The target is a bacterial EVE domain-containing protein.

Target sequence: MAFWLVKTEPHVFAIQDFLRMPDRVSGWDGVRNYQARNNLRAMSLGDEVFLYHSNVKERGIVGLATVVREAYPDETALDPGSASFDPRSDRANPRWYQVDLQLVEIFPRVLELGFLKTVPELASMVLLSKAGQRLSVQPVTGEEFRIIRGLG

Starting nanobody, numbered sequentially like the target: QVQLVESGGGSVQAGGSLRLSCAASGSIYSMDAMGWYRQAPGKQRELVAAISLSGYPIYADFVKGRFTISRDNAKNTVYLQMNSLKPEDTAVYYCKAIIDVDEEEYELEDYWGQGTQVTVSS

Modelled complex:
């Protein structure tokens, strides 16, 4: 079992939006960074995924989801009406992929980015690195997962 | 420039109390999380307590209710009330602050104090 973190801007998709969806499942589309896309393609059914709210005042980990469908082509890349359209994509050779995530838990408090920086055992976490600042789909170690679950 | 100024360290007998303070000054847009760490000779620096922007505290297991972290956001200050002190608590205590230094770019930076000595005699 592997562990991951995905970033979303809550005005686009907040963790609470899962509650309005059938079976609390959402496709995680719109990823347009190759490393993040490669991370999506590395996910397996049942992997556990933290949701992180970005680009807001209270940035941090807000809950947990699980992978219920492994990576498949992201159709929003082919739609000229989509904000995620990529004219270089074609159906025969897709560049971009998505997974389906199912909500597991909304945490009772945001585990804020600044607060996570105070925890020494998380010092090597990708989220807290400069590289992780720009990476919207990233790995989490089993130990980091366990520590963060104990904070929530 | 941001400076962290620690105070309240010193020597006490076992069972005694000390209150550490750490005040941040300088070019600060807002204080985020703050914490206290300690380093005894020959050991690695370890977390003692941290407190989130919203006031949620965590403590290392060895604290066991003896220490209390608190913050005063109006003064950009974090406190550590240390009660029932033991010789094993002897260490240099460091303040850490996570500080947002720019309103528009939201960038958290880590700052450390210079440390204050706490010595507990048996």
């Amino acid at each position: 079992m592997a562990f991951w973190l995905v970033k979303t801007e809550p005005h686009v998709f907040a963790i609470q939006d899962f509650l309005r969806m059938p079976d609390r499942v959402s496709g995680w589309d719109g990823v347009r960074n190759y490393q993040a896309r490669n991370n999506l393609r590395a996910m397996s059914l049942g992997d556990e995924v933290f949701l992180y709210h970005s680009n807001v005042k209270e940035r941090g980990i807000v809950g947990l989801a699980t992978v219920v469908r492994e990576a498949y082509p992201d159709e929003t890349a082919l739609d000229p009406g989509s904000a995620s359209f990529d004219p270089r994509s074609d159906r025969a050779n897709p560049r971009w992929y998505q997974v389906d995530l199912q909500l597991v838990e909304i945490f009772p408090r945001v585990l804020e980015l600044g607060f996570l920086k105070t925890v020494p055992e998380l010092a090597s976490m990708v989220l807290l690195s400069k590289a992780g600042q720009r990476l919207s789909v990233q790995p989490v170690t089993g130990e980091e997962f366990r520590i963060i679950r104990g904070l929530g | 420039q941001v400076q962290l100024v620690e105070s309240g360290g010193g020597s006490v007998q076992a069972g005694g109390s000390l209150r550490l303070s750490c005040a941040a000054s300088g070019s600060i847009y807002s204080m985020d999380a703050m914490g206290w760490y300690r380093q005894a000779p020959g050991k690695q620096r370890e977390l003692v307590a941290a407190i989130s922007l919203s006031g949620y505290p965590i403590y290392a297991d060895f604290v066991k209710g003896r220490f209390t972290i608190s913050r005063d956001n109006a003064k950009n200050t974090v406190y550590l009330q240390m009660n029932s002190l033991k010789p094993e608590d002897t260490a240099v205590y460091y303040c850490k602050a996570i500080i947002d230094v720019d309103e528009e770019e939201y960038e958290l930076e880590d700052y450390w104090g210079q440390g204050t000595q706490v010595t507990v005699s048996s």

Every structure here is computed, and every effect comes from comparing predicted interfaces rather than from measurement.

The binder's Lys96, in CDR3, hydrogen-bonds to the backbone of the target's Lys117. What does Lys96Asp do?

Result: The predicted effect is strongly negative. The model finds no convincing way to dock the variant, probably because short, acidic aspartate cannot donate a hydrogen bond to a backbone carbonyl.

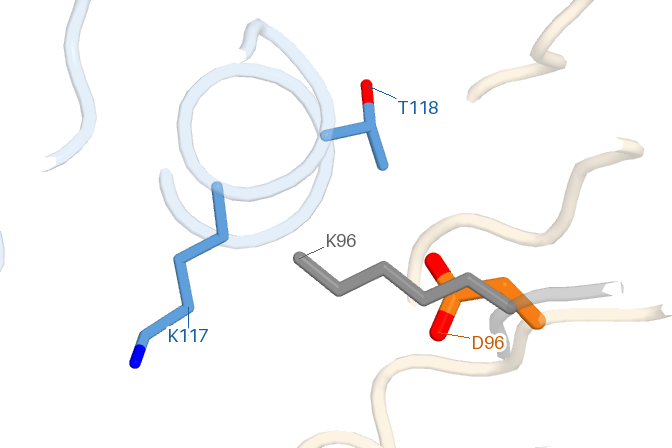
Lys96Asp near the target's Lys117 and Thr118, with the old side chain gray, the new one orange and target residues blue. These views use one predicted model apiece and draw its polar contacts as dashes; the discussion ignores those that don't recur across predictions.

In CDR2, Ile58 rests against the target's Phe115 and Leu151. How does Ile58Leu fare?

Result: The predicted effect is positive, and this variant becomes the current lead. Leucine keeps both partners, while the binder's Ala33 shifts from target Phe115 to Gly114 and its Ser54 gains a hydrogen bond to target Glu112. The different branching may let the binder settle more comfortably on this hydrophobic patch.

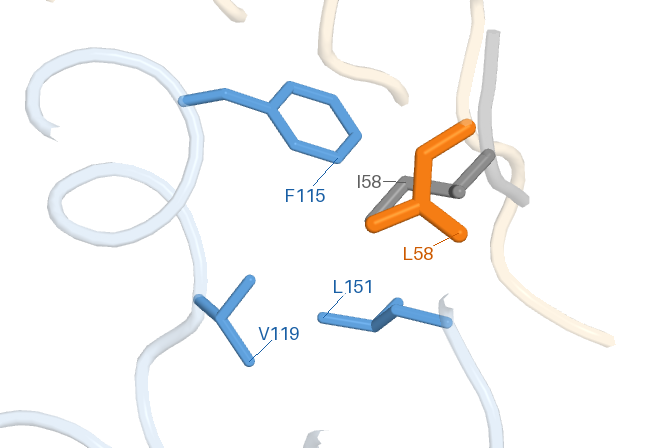
Ile58Leu with the target's Phe115, Val119 and Leu151.

Lys96 still bonds to the target's Lys117 backbone. What follows from Lys96Glu?

Result: A large negative effect is predicted, with no reliable placement of the binder. Glutamate reaches farther than aspartate but likely shares its problem: a negative charge where a donor is needed.

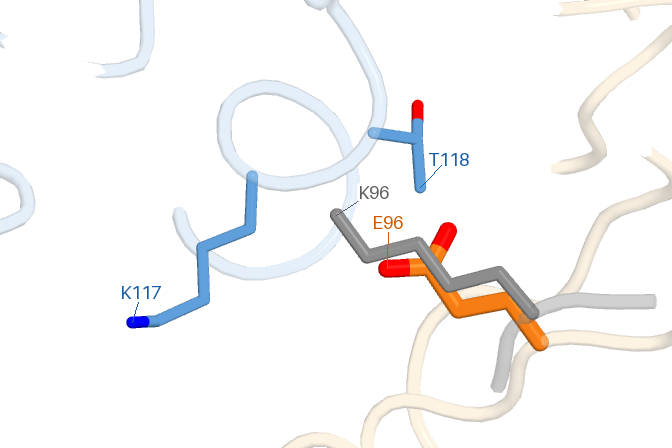
Lys96Glu beside the target's Lys117 and Thr118.

Tyr56, in CDR2, lies against the target's Arg109 and Phe115. What happens with Tyr56Phe?

Result: The predicted effect is neutral, so the current lead stays. Phenylalanine makes the same contacts, suggesting that the hydroxyl adds little.

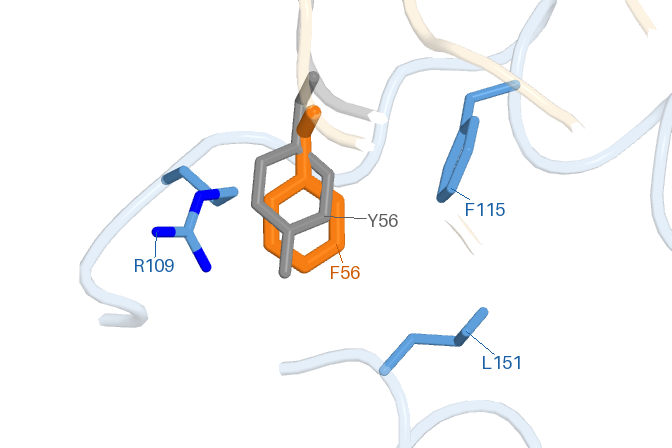
Tyr56Phe among the target's Arg109, Phe115 and Leu151.

The backbone of Leu53, in CDR2, hydrogen-bonds to the target's Glu112. How does Leu53Gly compare?

Result: The predicted effect is positive, and the substitution joins Ile58Leu in the current lead. The backbone bond survives. In CDR3, Glu107 gains a salt bridge to target Lys130, while Asp110 loses its bridge to target Lys117. Glycine's flexibility may ease the loop's fit, though the contacts alone do not settle the cause.

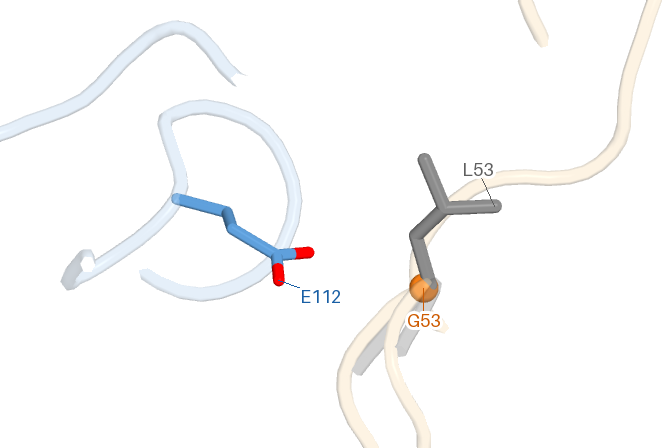
Leu53Gly next to the target's Glu112.

Pro57, in CDR2, has no lasting contact with the target. What does Pro57Thr bring?

Result: This round is neutral in the prediction, and proline stays. Threonine makes no lasting contact either. The bridge from binder Glu107 to target Lys130 disappears, so it may contribute little.

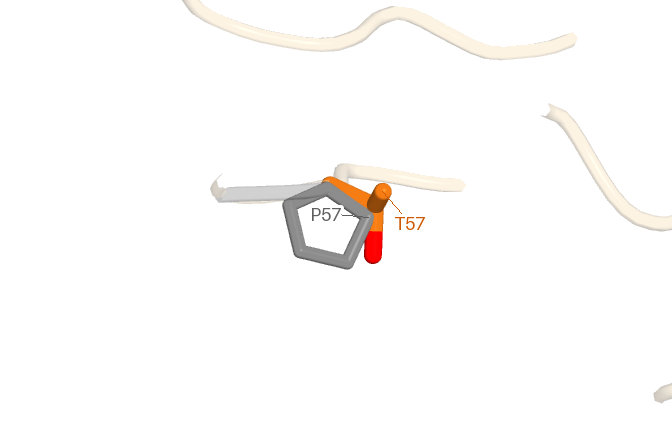
Pro57Thr, with no target residue close enough to draw.

Asp110, in CDR3, now only grazes the target's Lys117. What is the effect of Asp110Lys?

Result: The predicted effect is negative. The new lysine finds no stable partner, and the binder's Tyr56 loses its packing on target Phe115. A positive charge near Lys117 may be repelled enough to shift the binder.

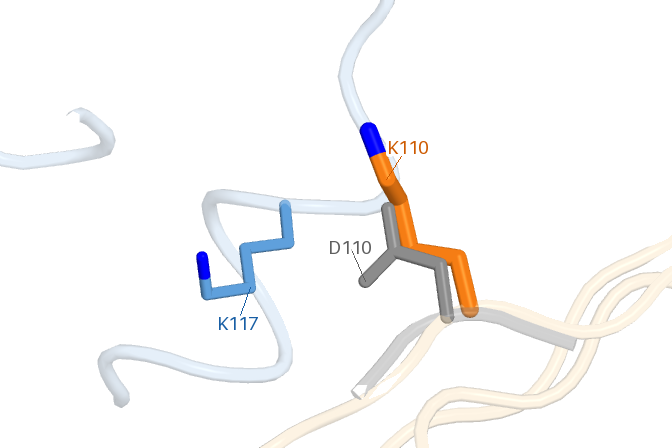
Asp110Lys near the target's Lys117.

The ring of Tyr56 packs against the target's Arg109 and Phe115. What comes of Tyr56Ser?

Result: The prediction shows a strongly negative effect. Serine hardly reaches either residue, although binder Asp110 regains its bridge to target Lys117. Since phenylalanine is tolerated, losing the ring's broad surface is the likely cost.

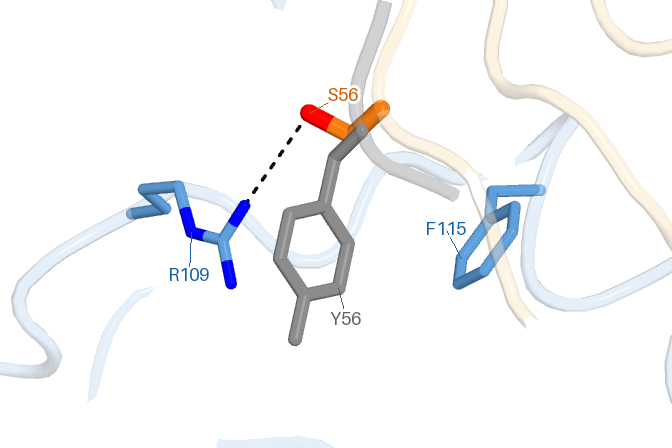
Tyr56Ser with the target's Arg109 and Phe115.

Lys96 donates its hydrogen bond to the target's Lys117 backbone. How does Lys96Arg perform?

Result: Its predicted effect is strongly negative. Arginine keeps the bond, and the binder even adds contacts: Ala33 packs on target Phe115, Asp100 forms a salt bridge with target Arg59, and Tyr106 bonds to the backbone of target Asn55. These contacts do not explain the drop. Charge alone seems insufficient here, and lysine's slimmer tip may matter too.

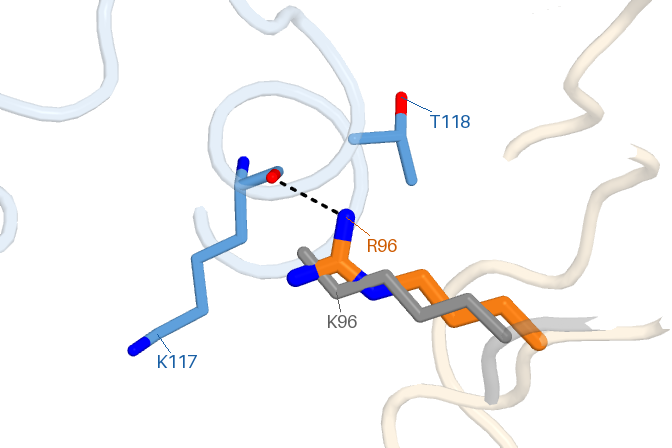
Lys96Arg beside the target's Lys117 and Thr118.

Ser54, in CDR2, hydrogen-bonds to the target's Glu112. What does Ser54His change?

Result: A negative effect is predicted. Histidine keeps the bond and also presses against target Glu58 and Glu112. No lost contact accounts for the outcome, but a ring may be too bulky for this spot.

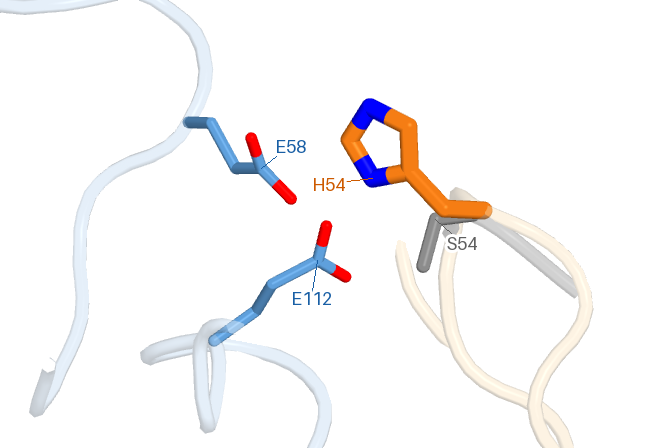
Ser54His with the target's Glu58 and Glu112.

In CDR3, Leu108 sits against the target's Leu113 and Lys117. What happens with Leu108Tyr?

Result: The predicted effect is large and negative. Tyrosine still touches Lys117 but leaves Leu113, instead packing against and hydrogen-bonding to target Arg59. The binder's Tyr106 loses its own contact with Arg59. The larger ring apparently gives up a good hydrophobic fit and displaces a neighbor.

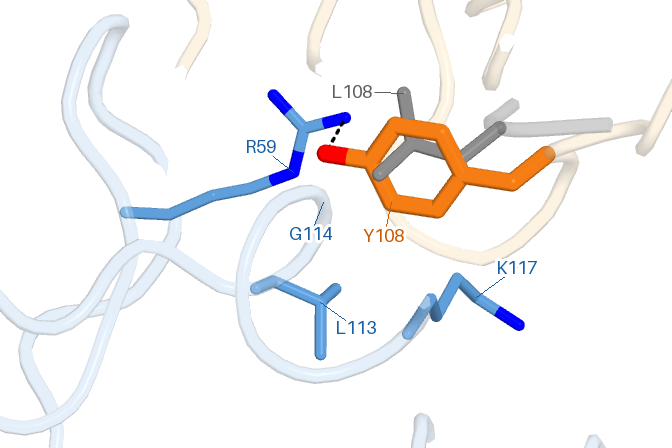
Leu108Tyr among the target's Arg59, Leu113, Gly114 and Lys117.

Tyr56 spans the target's Arg109 and Phe115. How does Tyr56Asp turn out?

Result: The predicted effect is negative, though milder than with serine. Aspartate packs on Arg109 and forms a salt bridge with it but loses Phe115, which binder Ala33 now touches. The charge pair probably repays only part of what the ring supplied.

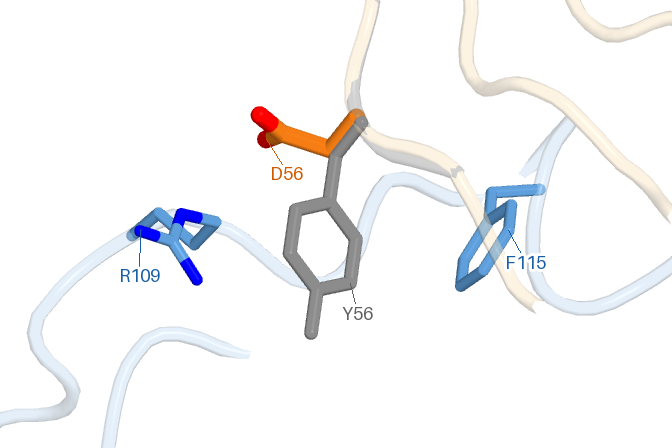
Tyr56Asp with the target's Arg109 and Phe115.

Ala33, in CDR1, lies against the target's Gly114. What does Ala33Asn do?

Result: Here the predicted effect is strongly negative, and the model cannot place the binder with confidence. Alanine sits close against a helix, where a larger, polar side chain probably has no room.

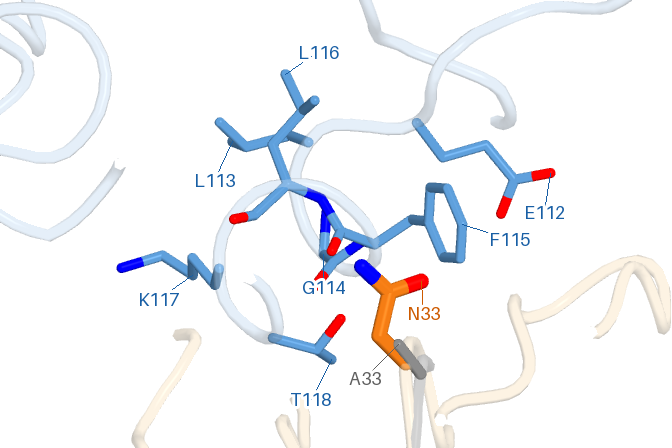
Ala33Asn laid onto the earlier design's pose, beside target residues Glu112 through Thr118.

Asp32, in CDR1, sits close to the like charge of the target's Glu112. What follows from Asp32Met?

Result: The substitution has a strongly negative predicted effect. Methionine only brushes target Glu112 and Gly114, while binder Asp110 regains its bridge to target Lys117. The contacts leave the decline unexplained; aspartate may help shape its own loop.

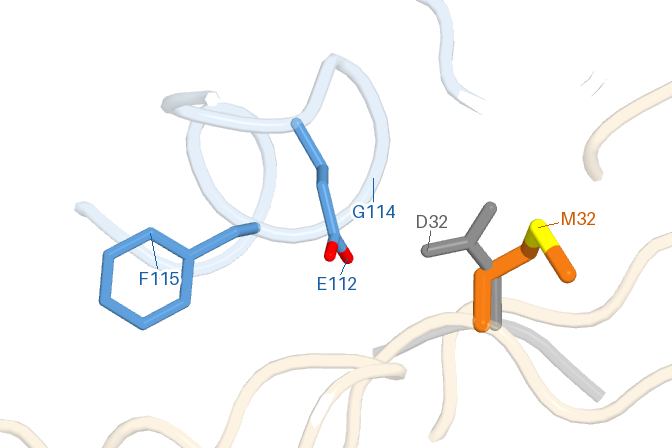
Asp32Met near the target's Glu112, Gly114 and Phe115.

Ala50, in CDR2, packs against the target's Thr118. How does Ala50Tyr fare?

Result: The predicted effect is strongly negative, and no dependable pose emerges. A ring in a space that fits a methyl group would likely push the two proteins apart.

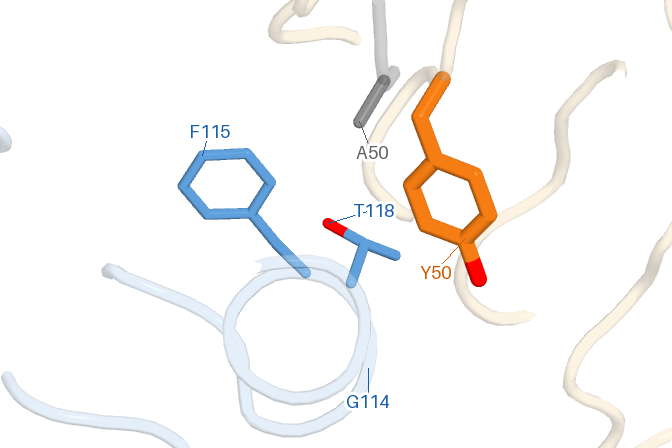
Ala50Tyr with the target's Gly114, Phe115 and Thr118.

Met34, in CDR1, makes no sustained contact with the target. What is the effect of Met34His?

Result: The predicted effect is neutral, and the current lead is kept. Histidine just skims target Thr118, and the bridge from binder Glu107 to target Lys130 again vanishes without evident cost. This position probably contributes little directly.

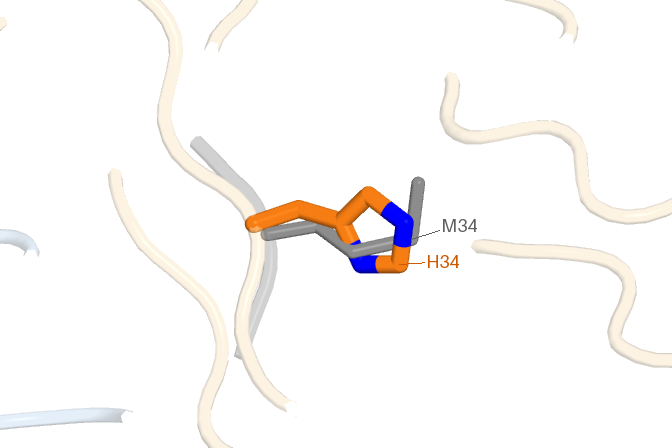
Met34His, with no target residue near enough to show.

The best design overall carries Ile58Leu/Leu53Gly. Its interface is confidently predicted, and the computed effect relative to the start is strongly positive.

Final sequence: QVQLVESGGGSVQAGGSLRLSCAASGSIYSMDAMGWYRQAPGKQRELVAAISGSGYPLYADFVKGRFTISRDNAKNTVYLQMNSLKPEDTAVYYCKAIIDVDEEEYELEDYWGQGTQVTVSS

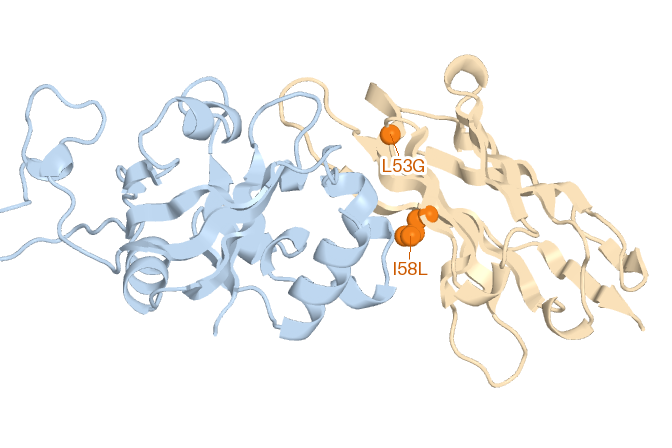
The final complex, with the target pale blue, the binder pale orange and the side chains that differ from the start as orange spheres.

The predictions favor a binder that fits closely around the target's stretch from Glu112 to Pro120. They call for lysine at binder position 96 to meet the Lys117 backbone, and small residues at 33 and 50 against Gly114 and Thr118. An aromatic ring at 56 covers Arg109 and Phe115, leucine at 58 suits Phe115 and Leu151, and leucine at 108 suits Leu113 and Lys117. Near Glu112, the preferred residues are glycine at 53, serine at 54 and, despite its charge, aspartate at 32. The binder's framework residues Tyr37 and Leu47 pack on Pro120, and its Ile98 and Tyr106 on Lys117 and Arg59 respectively, though no round tests them. Positions 34 and 57 tolerate the substitutions tried.

The predictions disfavor added bulk at binder positions 33, 50, 54 and 108, acids or arginine at 96, lysine at 110, and loss of the ring at 56. Extra salt bridges or hydrogen bonds do not appear to make up for a poorer fit.